We are designing a small three-helix, three-stranded protein of 71 residues to hold on to a DUF501 domain-containing protein from the bacterium *Halanaerobium*. Read every effect on binding below as a prediction drawn from modelled structures, not as a measurement.

The target sequence: MLLSEKKIVELQLKRNINNFSKSAVFCPFDFPTVVIVNPYKNNIPAPTIYWLSCPYLNYKVDRLEAESNLLAVLQELLDKDHEFKNRMEKAHKKYAKMRRELLSQEDLNKAKSLSENLYQTLLYSGVGGIKDKEGIKCLHTHLAHFLIDKSNPVGEIAFEKIEWPENCSICQERIDKFASSSN

The starting binder sequence: QDPLIDEIVDFQSSPENARFARGARRLADADDFVNDFRAAGAASGENYELFVDADGYLYLKDGDEDYPLFQ

Structure prediction before any mutation:
């Protein structure tokens, strides 16, 4: 059985994704790794346009957050290193620009009628939808952004601490189990 | 059997790494966005059903349809 990309990503995220647009980055094993979601669909604003879908990378990032001081180190770097802060500001602006390019004027008009604050989030929030750009938040969305265009310095540092495995069957096992249960 | 799957299960089985506890922390990280949705629902009379899944990511549920909002 040949599954759609959307269905494969739904197996990766363990949930349907009605605002799925497309897969943008693929892992060395040819599975989706970063996906693009529509930032406005059915009157629902979604400020995170790049989703880390790879179960392996999600696991490795979870592990970095739980077992290391990486978030605290990155927060201190953001607070005290002017070049790092400048690079992060540029990453936030780039992210907002890319999200804006996915939005029609009709989408923006509808979003504004729904809520001025949600409209402002769609236009001006940064990486992942972050409004408070003094904080890092979770590493997953920064890694997804870095894999798209290399401009995210938080994602770069996170990715430097991760190596792809020699073999990976996580996605294929989920596909196989789904195929078996559909019979 | 893929040892990565066993490794992931072992990690997630530890109380320190339980994804439910981390899900609650990730909802707090998204609180400005969640508050904006709640305000929009209150103003419009819509009851937006927001939730954080087992992986810690924010979704909106509309009937049988889920919308990823905030990772």
């Amino acid at each position: 059985m040949l599954l759609s990309e959307k269905k494969i990503v739904e197996l990766q995220l363990k949930r349907n994704i009605n605002n799925f647009s497309k897969s943008a980055v693929f892992c060395p094993f040819d599975f989706p790794t970063v996906v693009i979601v529509n930032p406005y669909k059915n009157n629902i604003p979604a400020p995170t346009i790049y989703w880390l879908s790879c179960p392996y990378l999600n696991y490795k990032v979870d592990r970095l957050e739980a077992e290391s001081n990486l978030l605290a180190v990155l927060q201190e770097l953001l607070d005290k290193d002017h070049e790092f802060k400048n690079r992060m500001e540029k990453a936030h602006k780039k992210y907002a620009k890319m999200r804006r390019e996915l939005l029609s004027q009709e989408d923006l008009n509808k979003a504004k009628s729904l809520s001025e604050n949600l409209y402002q989030t769609l236009l001006y929030s940064g990486v992942g939808g972050i409004k408070d750009k003094e904080g890092i938040k979770c590493l997953h969305t920064h890694l997804a952004h870095f894999l798209i265009d290399k401009s995210n310095p938080v994602g770069e540092i996170a990715f430097e601490k991760i190596e792809w495995p020699e073999n990976c069957s996580i996605c294929q096992e989920r596909i196989d189990k789904f195929a078996s249960s559909s019979n | 059997q893929d040892p990565l799957i066993d490794e992931i299960v072992d990690f997630q089985s530890s109380p320190e790494n339980a994804r439910f506890a981390r899900g609650a922390r990730r909802l707090a990280d998204a609180d400005d966005f969640v508050n904006d949705f709640r305000a929009a629902g209150a103003a419009s009379g819509e009851n937006y059903e927001l939730f954080v899944d087992a992986d810690g990511y924010l979704y909106l549920k509309d009937g049988d349809e889920d919308y990823p909002l905030f990772q």

In the starting model, the binder touches the target along three stretches. Its first helix lies near the target's Y59 and I170. Its second helix is rich in arginine and faces the acidic target residues D62 and E65, while F33 and F37, just beyond it, sit against the target's P45 and L118. Its last strand, D66 to Q71, runs beside the target's loops at N16 to N19 and P45 to T48, with Y57 and Y59 of the neighbouring strand near the target's W51. This design is the first incumbent, and each candidate is compared with the incumbent of its moment.

The opening candidate is E7Y/Y59F. In the incumbent, E7 on the first helix hydrogen-bonds to the target's Y59, and the binder's own Y59 packs on the target's R15 and W51. As for E7Y/Y59F, the binder is predicted to end up binding worse, so the incumbent stays. Y7 finds no lasting partner, F59 keeps R15 but loses W51, and the whole pose changes. Losing the charged, polar end of E7 may contribute, but the pair cannot be separated.

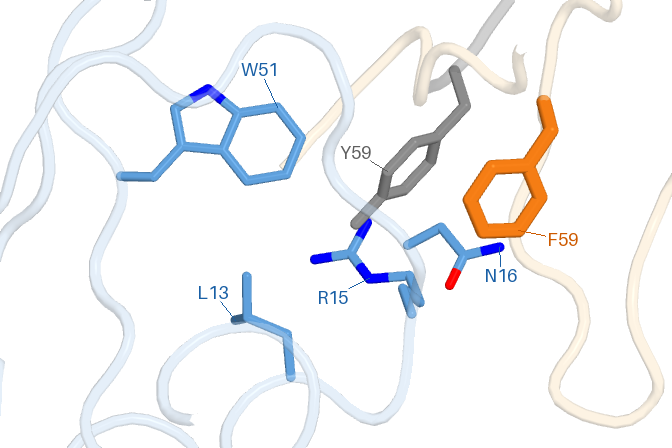
Y59F beside the target's R15 and W51, with the old side chain gray, the new one orange and the target's residues blue. Throughout, dashed lines are the polar contacts of just the one model drawn; a bond that most other predictions lack is treated as absent in the text.

Next comes P15V/L69M/F70Y. P15, on the second helix, has no steady contact; L69 packs on the target's A46 and pairs backbone to backbone with T48; F70 packs on G129. Record for P15V/L69M/F70Y. Predicted outcome: loss of affinity. The incumbent stays. M69 gives up the T48 pairing and keeps only a faint touch on P45, while Y70 bonds to R15 through its backbone. The pose shifts, and R26 loses its links to the target's E65 and H140. The likeliest reason is this loss of polar contacts, whichever mutation sets it off.

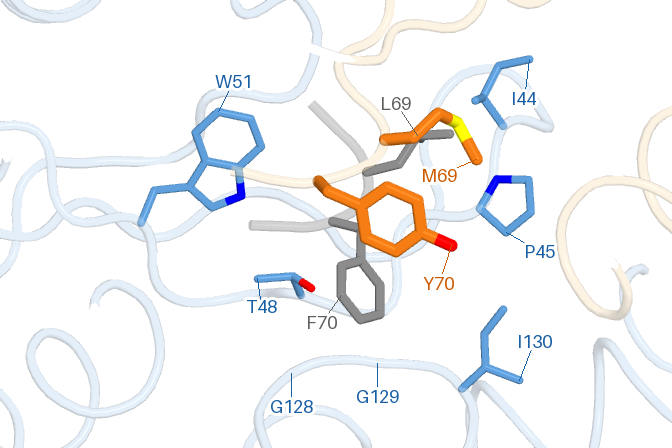
L69M and F70Y near the target's P45, T48 and G129.

Consider R19E/P68V/L69W. R19 forms a salt bridge with the target's D62; P68 packs on I17, N19 and W51 and bonds to N19 through its backbone; L69 is as before. The trio tends to worsen binding in the predictions, and the incumbent is kept. E19 makes no steady contact, V68 loses N19, and W69 now reaches the backbone of P45. An acid facing the acidic D62 is a plausible culprit, though all three mutations came together.

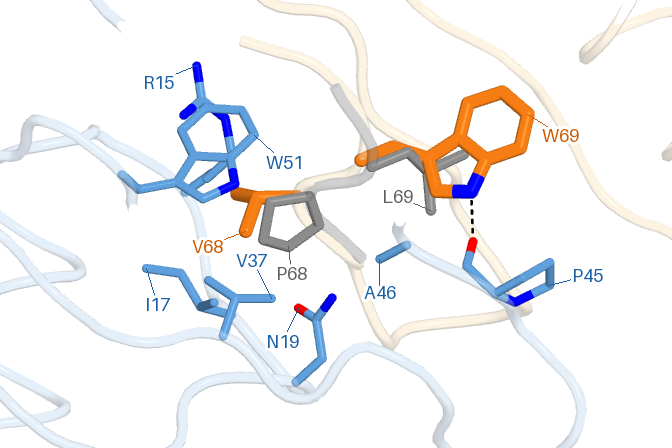
P68V and L69W near the target's N19, P45, A46 and W51.

The candidate R26P/Y59R changes two residues in different places. R26, on the second helix, bridges to the target's D62 and E65 and hydrogen-bonds to H140; Y59 packs on R15 and W51. Binding to the target under R26P/Y59R is predicted to be impaired, and the incumbent stands. P26 touches nothing steadily, R59 bonds to the backbone of N16, and the pose is different. Proline has no charge to offer D62 and E65, and R59 brings positive charge close to the target's R15; either could matter.

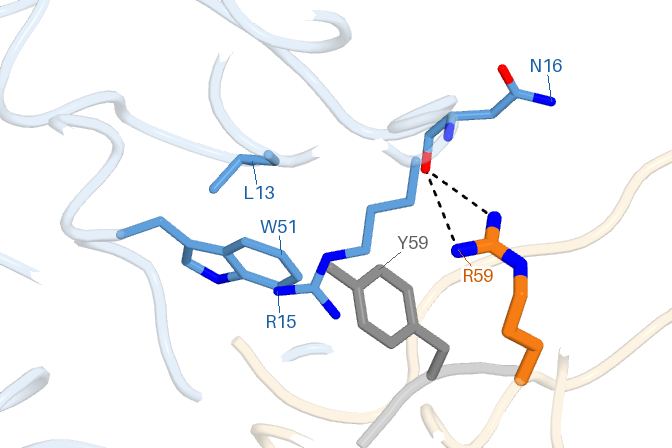
Y59R near the target's R15, N16 and W51.

F11N/P68A/F70Y follows. F11, on the first helix, packs on the target's Y59, D62, R63 and A66; P68 and F70 have the contacts already described. As for F11N/P68A/F70Y, the binder ends up binding better by prediction, and this candidate becomes the incumbent, carrying all three mutations forward. N11 barely reaches K14, so a broad contact is gone. A68 keeps I17, W51 and its backbone bond to N19, while Y70 adds P47 to G129. The extra contact from Y70 may help, but the contacts do not really explain the gain, since those of D2 with S169 vanish too.

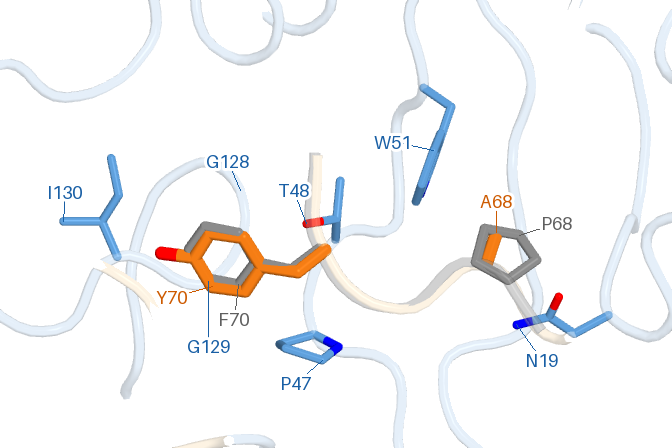
P68A and F70Y near the target's N19, P47, W51 and G129.

I5D/D66L is built on that new incumbent. I5 packs on the target's Y56 and I170. D66, on the last strand, forms a salt bridge with R15 and backbone bonds with N16 and N18. Record for I5D/D66L. Predicted outcome: a large loss of affinity. The incumbent stays. D5 has no steady contact, while L66 still packs on R15 and pairs with N18 but gives up the salt bridge. Putting a charge where a greasy side chain met I170 is a likely cost, as is the lost bridge; this candidate cannot tell them apart.

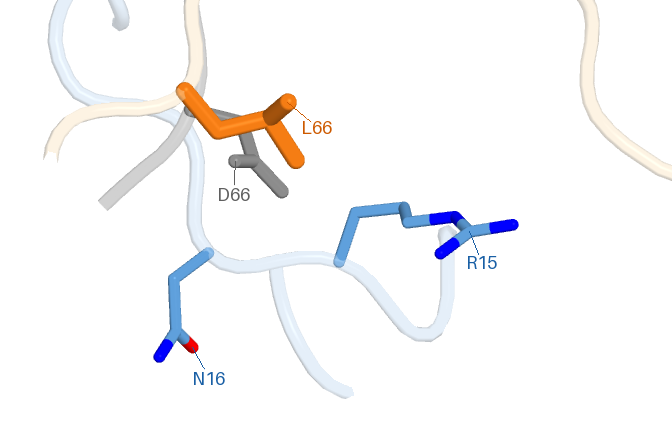
D66L beside the target's R15 and N16.

Now P15V/L69M returns, this time on a binder that already has Y70, N11 and A68. P15 here packs on the target's Y59 and R63, and L69 on A46, with its backbone paired to T48. Consider P15V/L69M, which tends to improve binding in the predictions; it becomes the incumbent. V15 packs on D62 and R63, and M69 moves to P45 while keeping the T48 pairing it lost in the earlier background. That retained pairing may be why the same two mutations now fare differently.

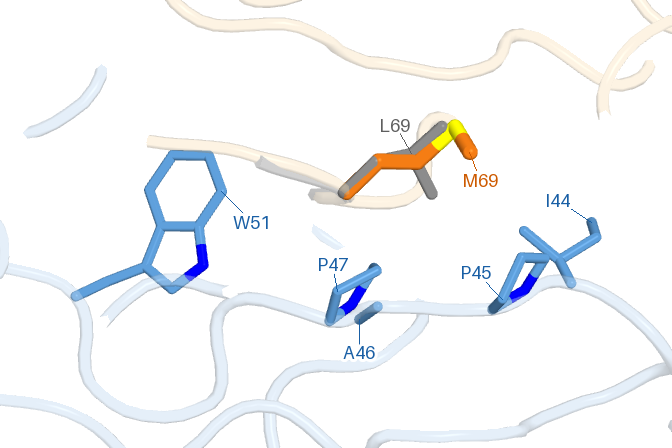
L69M near the target's P45, A46 and W51.

A18R/G41A adds a large charged residue to the second helix and a methyl group to the third. A18 packs on the target's A66, and G41 touches nothing steadily. Binding to the target under A18R/G41A is predicted to be impaired, so the incumbent remains. R18 hydrogen-bonds to the target's Y59, A41 stays without a contact, and the pose shifts, costing D2 its bond to S169. That shift may be the cause, but which mutation drives it is unclear.

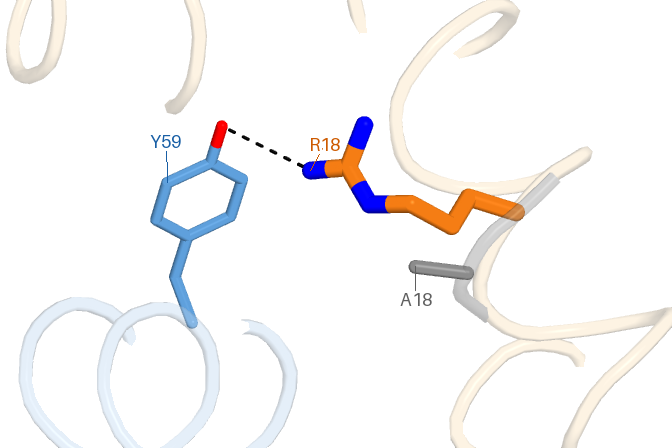
A18R near the target's Y59, with the old binder laid onto the new pose.

With F33H/E65Q, F33 starts out packed among the target's P45, N117, L118 and T121, and the binder's E65 rests on N18. As for F33H/E65Q, the binder is expected to end up binding worse, and the incumbent stays. H33 swaps its packing for a hydrogen bond to the backbone of G129, while Q65 bonds to N18. Histidine is smaller and more polar than phenylalanine, so it probably suits this largely greasy spot less well.

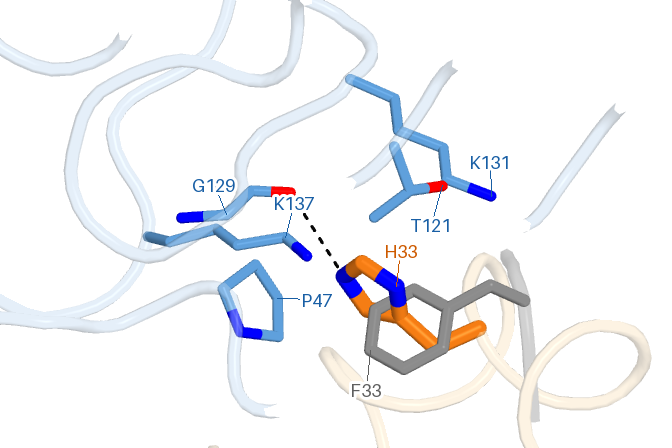
F33H near the target's T121, G129 and K131, with the old binder laid onto the new pose.

D32Q/D53Q removes two acids. D32 bridges to the target's K131 and also contacts N117; D53 bridges to R15. Record for D32Q/D53Q. Predicted outcome: a large loss of affinity. The incumbent stays. Q32 hardly reaches N117, while Q53 still hydrogen-bonds to R15. Glutamine is neutral, so both salt bridges disappear, which is the likely reason.

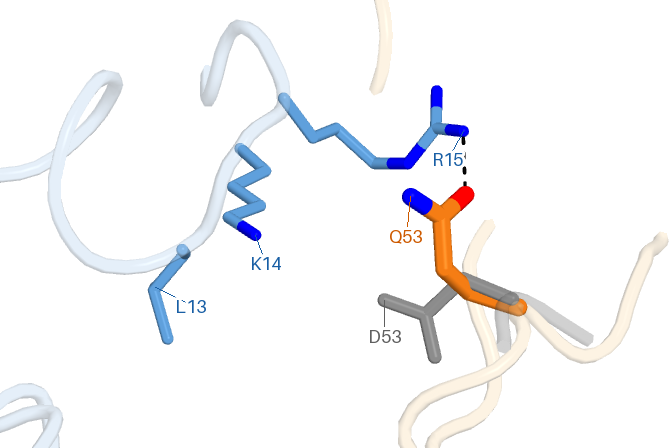
D53Q beside the target's R15, with L13 and K14 nearby.

E7F/Y67E touches both ends of the chain. E7 now forms salt bridges with the target's K60 and R63 and contacts Y59; Y67, on the last strand, hydrogen-bonds to N18 and N42 and packs on N19, K41 and I44. Consider E7F/Y67E, which tends to worsen binding severely in the predictions, leaving the incumbent in place. The model settles on no dependable pose, so no new contacts can be read. Losing an acid near K60 and R63 and an aromatic ring near I44 are both plausible causes.

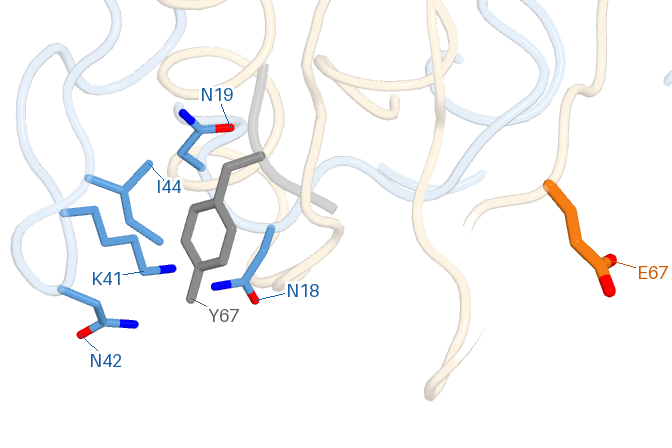
Y67E near the target's N18, K41, N42 and I44, with the variant laid onto the earlier design's pose.

In E7Q/S14K/R22P, E7 has the contacts just described, S14 hydrogen-bonds to the target's E67, and R22 bridges to D62 and E65 and packs on C138. Binding to the target under E7Q/S14K/R22P is predicted to be badly impaired, and the incumbent holds. Q7 only grazes Y59, and neither K14 nor P22 keeps a steady contact. The lost salt bridges of E7 and R22 are the likeliest reason, though their shares are unknown.

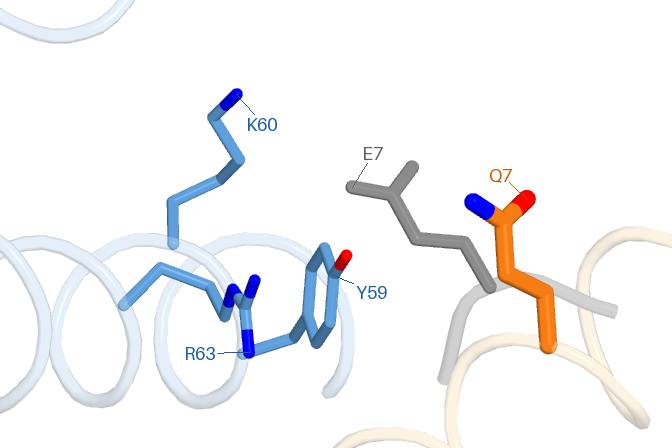
E7Q near the target's Y59, K60 and R63.

A18R/R26N brings back R18 with a different partner. A18 packs on the target's A66, and R26 by now only brushes K137 and C138. As for A18R/R26N, the binder ends up binding better by prediction, and it becomes the incumbent. R18 packs on E65 and A66, and N26 hydrogen-bonds to K137. Positive R18 beside acidic E65, and a neutral residue in place of an arginine near K137, both make sense of the charges.

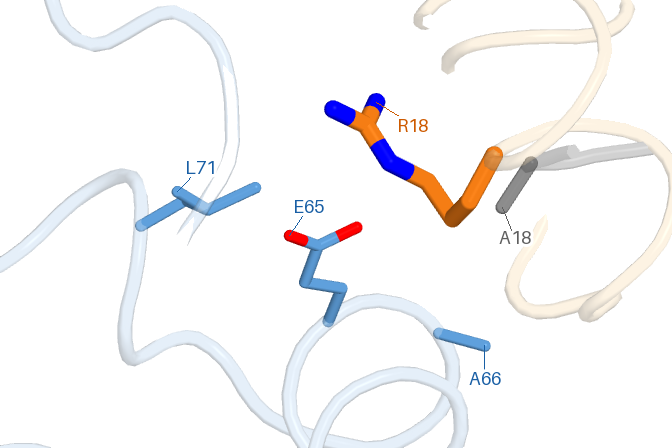
A18R near the target's E65, A66 and L71.

P3F/D66L tests L66 again. P3 has no steady contact; D66 bridges to the target's R15 and makes backbone bonds with N16 and N18. Record for P3F/D66L. Predicted outcome: no real change in affinity. The incumbent is kept. F3 still touches nothing steadily, and L66 keeps the packing and both backbone bonds, losing only the salt bridge. Those surviving contacts may be enough to hold this edge.

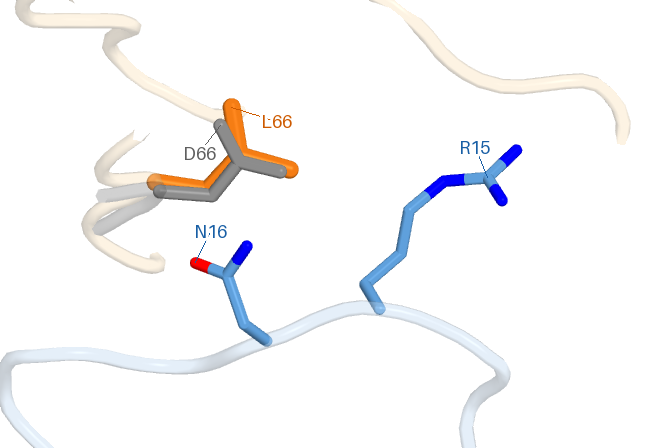
D66L beside the target's R15 and N16.

N26D/D53Q/Q71S alters three contact residues. N26 hydrogen-bonds to the target's K137, D53 bridges to R15, and Q71 packs on W51 and L52, with bonds to T48 and the backbone of L52. Consider N26D/D53Q/Q71S, which tends to worsen binding greatly in the predictions, so the incumbent stays. D26 barely meets K137, Q53 keeps only a neutral hydrogen bond to R15, and S71 retains just its backbone bond to T48. The shorter S71 and the lost D53 bridge are likely contributors, and the pose shifts as well.

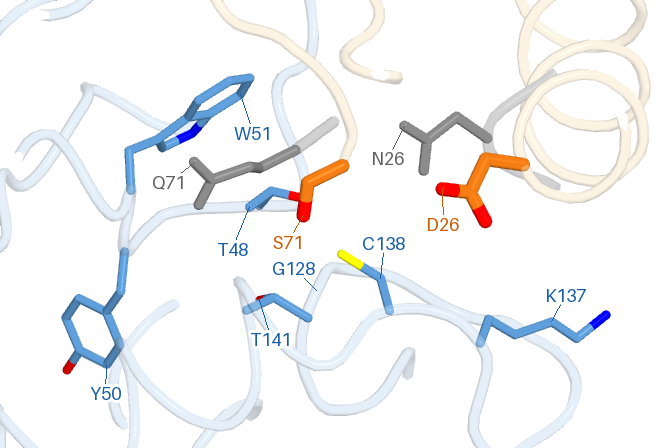
N26D and Q71S near the target's T48, W51, K137 and C138.

The overall best is therefore the A18R/R26N candidate, which carries F11N, P15V, A18R, R26N, P68A, L69M and F70Y relative to the start and is predicted to bind far better than it.

The final binder sequence: QDPLIDEIVDNQSSVENRRFARGARNLADADDFVNDFRAAGAASGENYELFVDADGYLYLKDGDEDYAMYQ

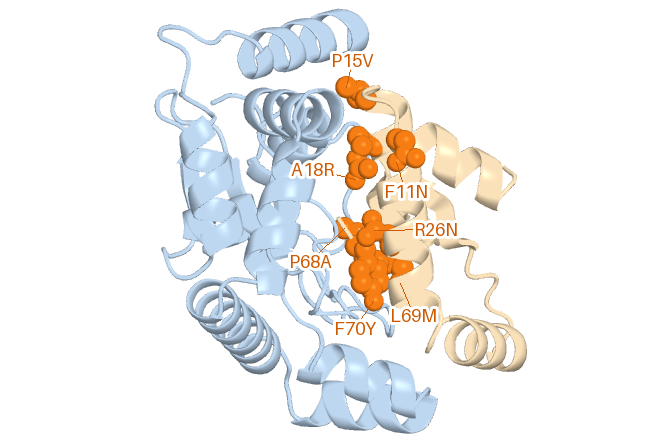
The whole final complex, with the target pale blue, the binder pale orange and the side chains that differ from the start as orange spheres.

What does this target want, as far as the predictions go? Along the second helix it offers acids, D62 and E65, and they favor arginines at R19 and R22; candidates placing an acid or a proline there fare worse, always with other mutations alongside. R18 helps only in one of its two pairings, so its value depends on its surroundings. Farther along, the target turns basic at K131 and K137, which suits D29 and D32, with a neutral N26 between the two stretches.

R15 favors an acid at D53: both candidates with Q53 do much worse, though never with that mutation alone. D66 looks more forgiving, since L66 is neutral in one pairing, which shifts suspicion for its earlier failure toward I5D. The pocket around P45, L118 and T121 favors a large greasy ring at F33. On the last strands, aromatic Y59 and Y67 and a long Q71 look worth keeping, and small A68 sits in a better candidate where V68 sits in a worse one. M69 fares well only in the later background. E7 is best left alone, as all three replacements tried there come with losses. Above all, the predictions favor matching charge to charge, keeping proline out of the arginine helix and retesting a mutation when its background changes.